The binder covered a surface of a cystatin-B-like protein from Pygocentrus nattereri that ran from a helix bearing exposed arginines, across several strands, to a loop carrying leucine and tryptophan. It was a 93-residue minibinder that met this surface with its first and third helices.

Target sequence: MTTMCSRPNTANQNIQTYCDEVKPRVDSRTGKTHDVFIAKTYITKPGDQTVYLVKVHVGGDTYYHVKLMKNPAALWNKAVLQSTQIGMKLNDPLQF

Starting binder sequence: QSIEEEFDEALERNQSTIDKMGDILLLMIKSGVSERVVRRVIRRFRRRARRRIRRVRRRFPGYDELTIADMEEVMEEKFDELEEMVKEREASQ

Folding the sequences together gives this model.
């Protein structure tokens, strides 16, 4: 029996905001200032923090998969970058 | 469980603890607890948060230090912002 896997969600302004919060660290780790940094799709994993894996367009046909954690229910929170996978294509699947 | 999964879970638990510390402090500030008491709790919580991050470094020696450093920076920024809130409230009295 095959269980249906969750589908990626279209990014919304909240997801873009989380990506913008971690962007300075993405820039620092990659050594680039990204003029294009647009969240496209994402998947989530629940837990003590919600983990977001986000497909981010960085210009041309190049995408990053950005993993970050955030607790949107906390009164005061900032997203924390966990990893950045560079050199992705649009059709590379998001997977934890 | 892989080392990557163990590491990510440890970071997530640590961040959740730090978020709870921040929420407690925000509530204290908004409830009018004296600046002296709030500063004392900020100092105590910040010291504990630093200790927790050191424990993560010790548990995962040489593993993904950049991510630990980023978490530490976010934690320090959060406590710095709480200190600024206390200063602003004090200045408005």

Every structure, and every gain, loss or lack of change described here, was a computational estimate rather than a measurement. Each candidate added substitutions to the best binder so far, the incumbent, and was compared with it.

The first candidate combined Q15M and T67A. Q15, on helix 1, lay against target Q49, M69 and V80, while T67, on helix 3, hydrogen-bonded to target R29 and the Q82 backbone. Predicted affinity was essentially unchanged, so the starting design remained the incumbent. Methionine kept the same partners and alanine only grazed the target, suggesting that the threonine's hydrogen bonds were dispensable.

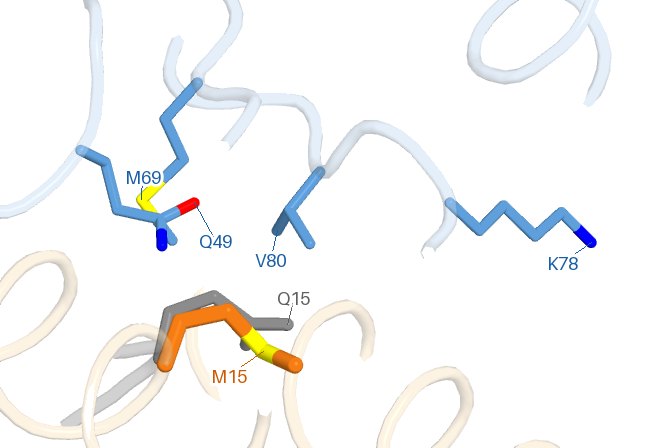
Q15M near target Q49, M69 and V80, with the old side chain gray, the new one orange and target residues blue. Here and below, any dashes link polar atoms that lie close in one sampled model; only those that persist from model to model count as bonds in the text.

Next came E12Q and L82M. E12, on helix 1, touched target Q49, V51 and M69 and hydrogen-bonded to Q82; L82, on helix 3, rested on target W76. The pair was expected to leave affinity about level and was set aside. Glutamine retained Q49 and M69, and methionine retained W76. Position 12 apparently did not need a charge.

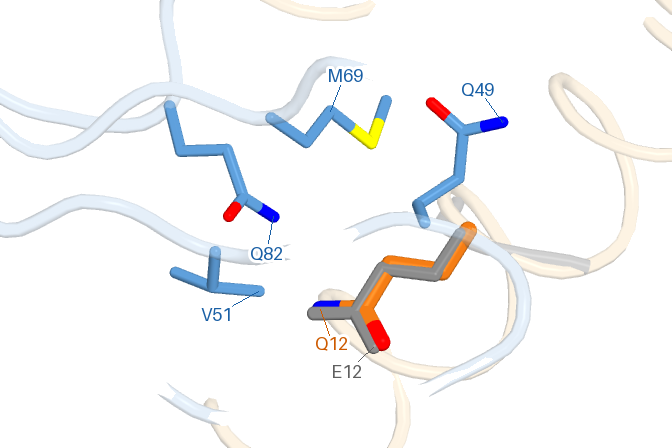
E12Q with target Q49, V51, M69 and Q82.

D8T, Q15T and M85F altered a helix 1 salt bridge to target K67, the packing around target V80, and a helix 3 contact with target W76, respectively. Together they were predicted to diminish binding sharply. The bridge disappeared, T15 no longer reached V80, and F85 found no stable partner. Any of these losses could have contributed.

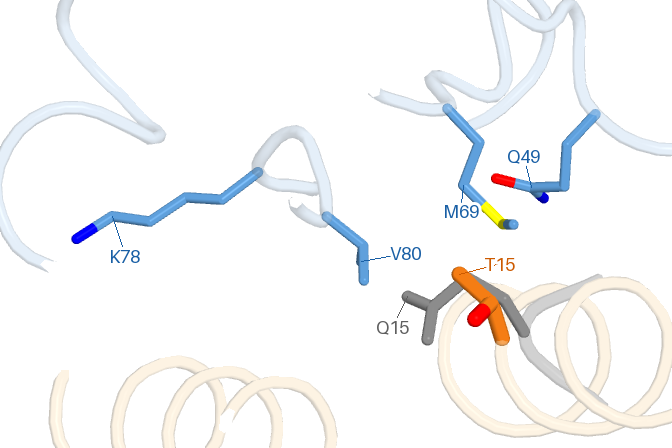
Q15T with target Q49, M69, K78 and V80.

Another candidate carried E12N, L66F and T67I. E12 and T67 both hydrogen-bonded to target Q82, and neighboring L66 brushed target R29. This set was expected to reduce affinity greatly. N12 bonded instead to the backbone of target D48 and Q49, F66 made no lasting contact, and I67 packed against target R29, L81 and Q82. Binder S16 lost its hydrogen bonds, so a disturbed fit along helix 1 was one possible cause.

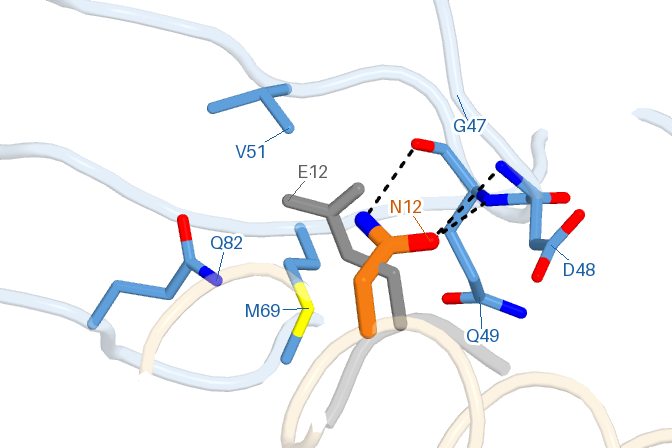
E12N with target D48, Q49, M69 and Q82.

Q15T was then paired with E77R, replacing the glutamine over target V80 and a helix 3 glutamate that bridged target R25 and K78. The predicted result was greatly diminished binding. No reliable bound arrangement emerged, leaving no contacts to inspect. Arginine facing positive side chains would plausibly be repelled, although Q15T was also a suspect.

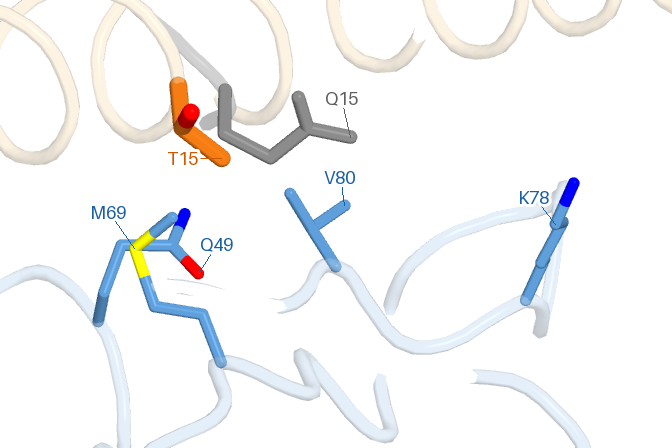
Q15T with target Q49, M69, K78 and V80.

In the Q15W and K78M candidate, the outgoing glutamine touched target Q49, M69 and V80, and the outgoing helix 3 lysine lay on target W76 and bonded to its backbone. These substitutions were expected to enhance affinity, and the candidate became the incumbent. W15 covered the same residues with a broad ring, while M78 stayed against W76. Both probably offered better nonpolar packing, though their contributions could not be separated.

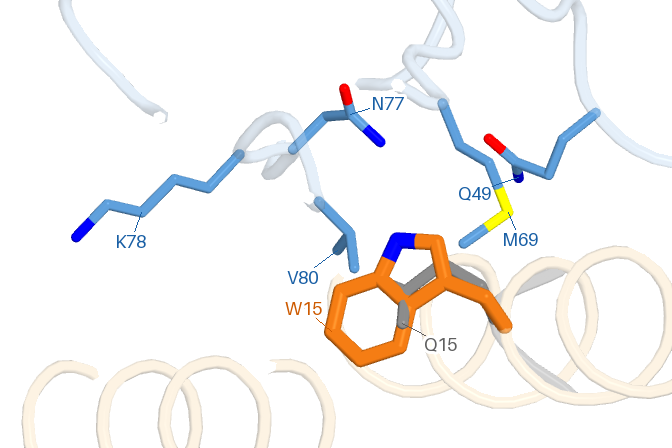
Q15W with target Q49, M69 and V80.

L11M, E12K and E77R followed. L11 skimmed target M69 and Q82, E12 contacted those residues and V51, and E77 paired with target R25 and K78. Binding was predicted to diminish severely, and the complex could not be modelled with confidence. Both candidates containing E77R had ended this way, consistent with charge repulsion, though K12 added another positive charge near target lysines.

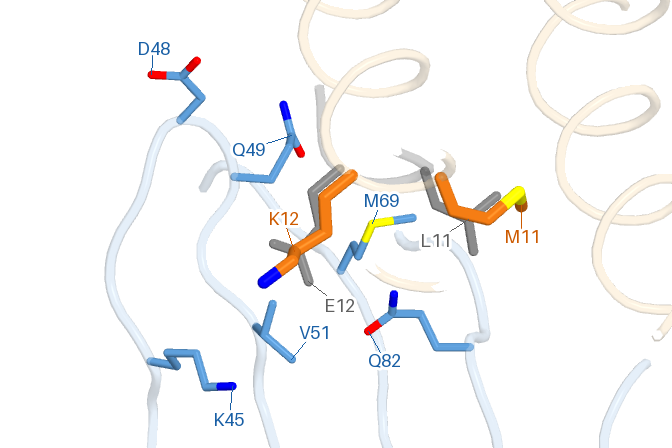
E12K and L11M with target K45, Q49, M69 and Q82.

D19Q and D23S changed the part of helix 1 facing the target's tryptophan loop. In the incumbent, D19 hydrogen-bonded to target N77, while D23 touched target A74 and L75 and bonded to the L75 and W76 backbone. The pair was predicted to boost binding and was carried forward. Q19 bonded to target Q49 and lay along A74, W76 and N77; S23 kept the W76 backbone bond. Neutral polar groups may have been cheaper than carboxylates to bury against this uncharged stretch.

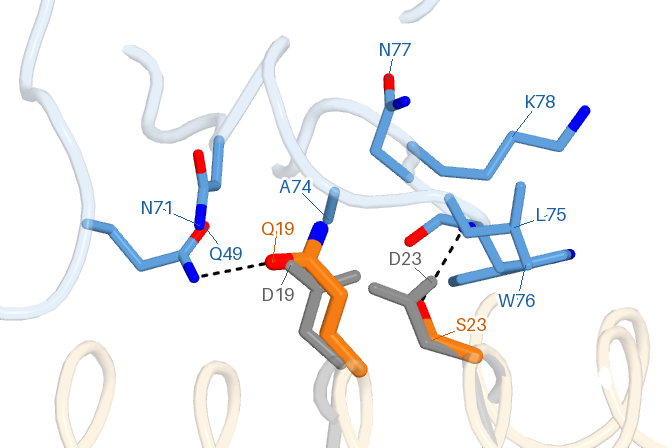
D19Q and D23S with target Q49, A74, L75, W76 and N77.

The same helix received S16L, Q19E and G22W. S16 had bonded to the target's D48 backbone, Q19 had linked target Q49 with the tryptophan loop, and G22 had scarcely met target W76. A large reduction in affinity was expected. The binder shifted: L16 lost its hydrogen bond, E19 turned to target N71, and W22 pressed on target A74 and W76. Bulk in place of glycine may have displaced the helix, as binder W15 also lost target Q49 and W76.

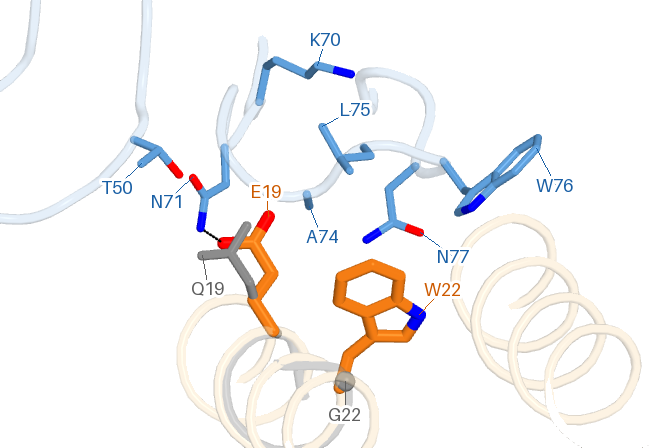
Q19E and G22W with target N71, A74, W76 and N77, the old binder overlaid on the new pose.

E12P and L26F replaced the glutamate beside target Q49, V51, M69 and Q82 and a helix 1 leucine on target L75. They were predicted to have little effect on binding and were not kept. P12 still touched Q49 and M69, while F26 moved to target W76. Proline usually strains a helix, and the contacts did not explain its tolerance here.

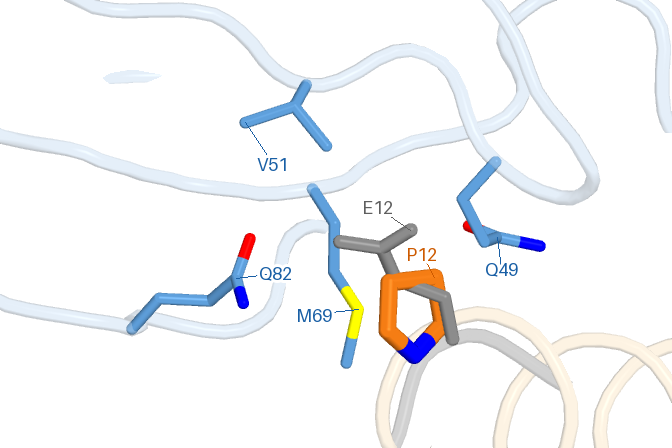
E12P with target Q49, V51, M69 and Q82.

E12W and T67W put tryptophans where the incumbent hydrogen-bonded to target Q82 and R29, respectively. This candidate was expected to reduce affinity substantially. W12 lay on target V51 and M69, W67 on M69 and Q82, and binder D8 lost its bridge to target K67. The large rings may have crowded the same patch.

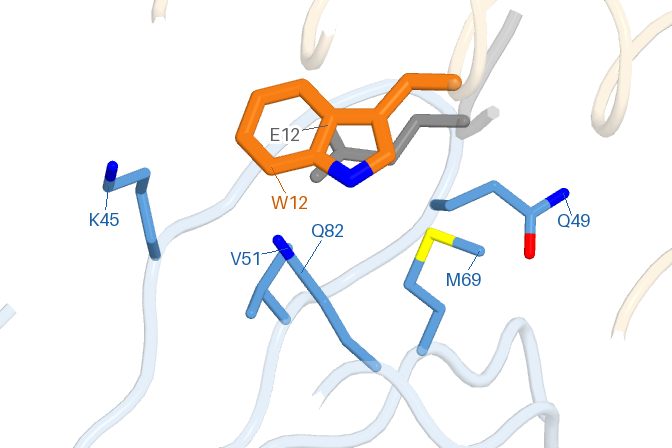
E12W with target Q49, V51, M69 and Q82.

T67W was also combined with M78V, changing the threonine bonded to target R29 and the methionine on target W76. Here the prediction was for much diminished binding. W67 contacted target Q82 and S83, and V78 still touched W76, but binder E12 lost its Q82 bond. Alanine had been tolerated at 67, whereas every candidate with a larger residue there fared badly, suggesting limited room, although each carried other substitutions.

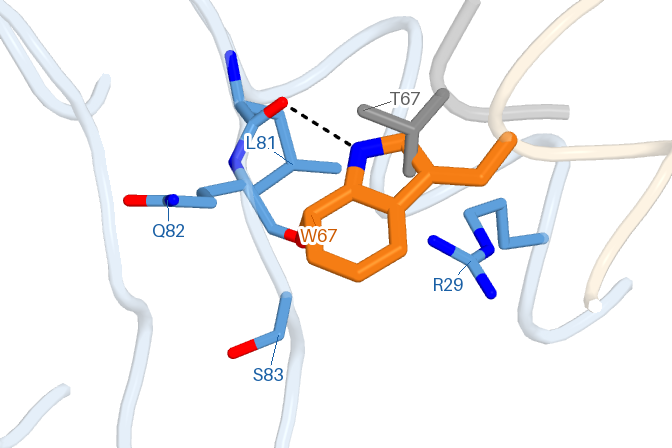
T67W with target R29, L81, Q82 and S83.

With G22E and E73Q, the positions at stake were the glycine grazing target W76 and a helix 3 glutamate bridging target R25. The pair was expected to reduce affinity markedly. Q73 made no persistent contact, E22 lay against target A74 and W76, and the binder shifted, again pulling its W15 off target Q49 and W76. That tryptophan and glutamate at 22 accompanied similar movements pointed to a shortage of space.

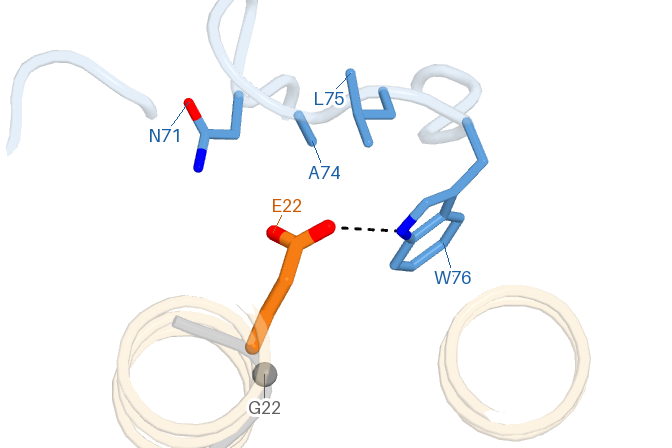
G22E with target N71, A74, L75 and W76, the old binder overlaid on the new pose.

On helix 3, D70N and V74K replaced an aspartate bridging target R25 and R29 and a valine against target K78. They were predicted to diminish binding considerably. N70 touched R25 without forming salt bridges, and K74 merely brushed target A79. Removing an acid while adding a base probably suited this positive surface poorly.

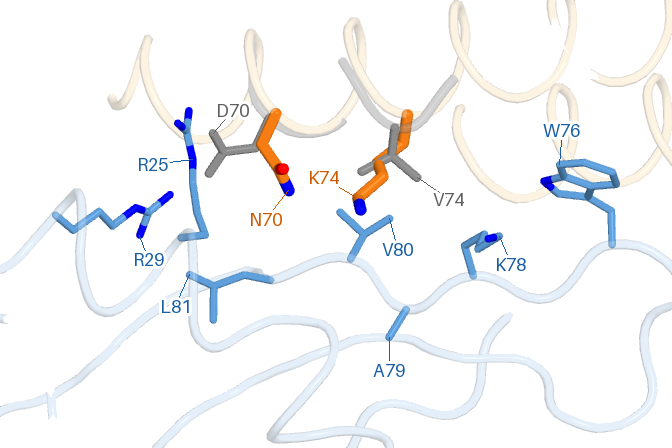
D70N and V74K with target R25, R29, K78 and A79.

E4I and L26I involved a helix 1 glutamate at the fringe of target K67 and the leucine on target L75. Expected affinity hardly moved, and the incumbent stayed. I4 had no steady partner, while I26 touched target L75 and W76. Position 26 seemed to accept several hydrophobic shapes.

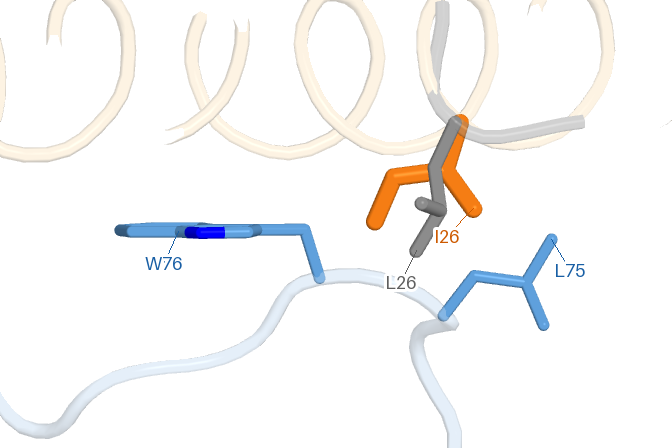
L26I with target L75 and W76.

D8E, E12I and E81D came together. D8 bridged target K67, E12 contacted target Q49, V51, M69 and Q82, and E81, on helix 3, only skirted target W76 and K78. The combination was predicted to boost binding and became the incumbent. E8 bridged both target K45 and K67 and hydrogen-bonded to Q82; I12 rested on target Q49, and D81 had no regular contact. The longer acid at 8 plausibly took over the polar role of E12, though no substitution was tested alone.

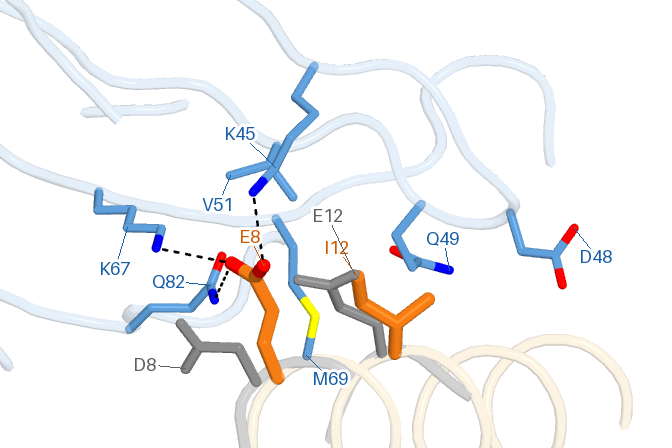
E12I and D8E with target K45, Q49, K67 and Q82.

M71V and E73M changed a helix 3 methionine lightly touching target M69 and V80 and the glutamate paired with target R25. Affinity was expected to stay much the same, so neither was adopted. V71 remained marginal, and M73 packed on R25 while binder D70 gained a bridge to it. The charge at 73 thus seemed replaceable, which made G22E the likelier cause of the earlier loss alongside E73Q.

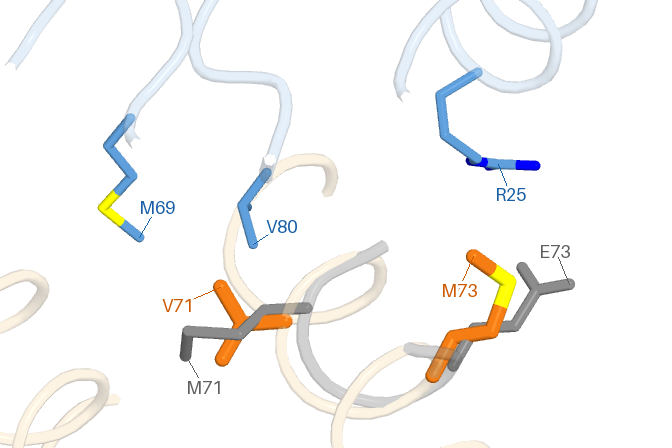
E73M and M71V with target R25, M69 and V80.

The best design overall carried D8E, E12I, Q15W, D19Q, D23S, K78M and E81D. It was expected to enhance affinity greatly over the start, and its interface was modelled with confidence.

Final binder sequence: QSIEEEFEEALIRNWSTIQKMGSILLLMIKSGVSERVVRRVIRRFRRRARRRIRRVRRRFPGYDELTIADMEEVMEEMFDDLEEMVKEREASQ

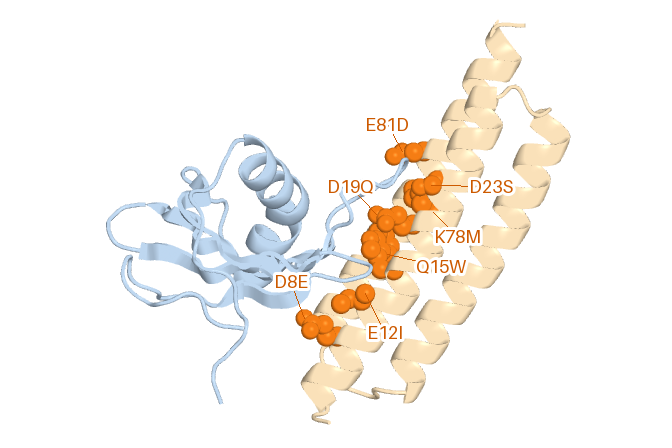
The final complex, with the target pale blue, the binder pale orange and side chains that differ from the start as orange spheres.

The predictions favored a binder with nonpolar packing in the middle and acids facing the target's basic edges. On helix 1, that meant glutamate at 8 for target K45 and K67, and a long or aromatic side chain at 15, best of all tryptophan, over target Q49, M69 and V80. Along the target's W76 loop, they favored neutral hydrogen-bonding residues at binder positions 19 and 23, with hydrophobic residues at 26 and, on helix 3, methionine at 78. Acids at binder positions 70 and 77 complemented target R25 and R29, while 73 was more permissive.

The predictions argued against threonine at binder position 15, replacing glycine 22 with a sizeable side chain, bulk at 67, and positive charges at 74 or 77. Position 12 accepted glutamate, glutamine, proline and isoleucine, whereas asparagine, lysine and tryptophan appeared only in poorly performing candidates. Because substitutions always came in groups, these preferences remained inferences, best supported where a pattern recurred.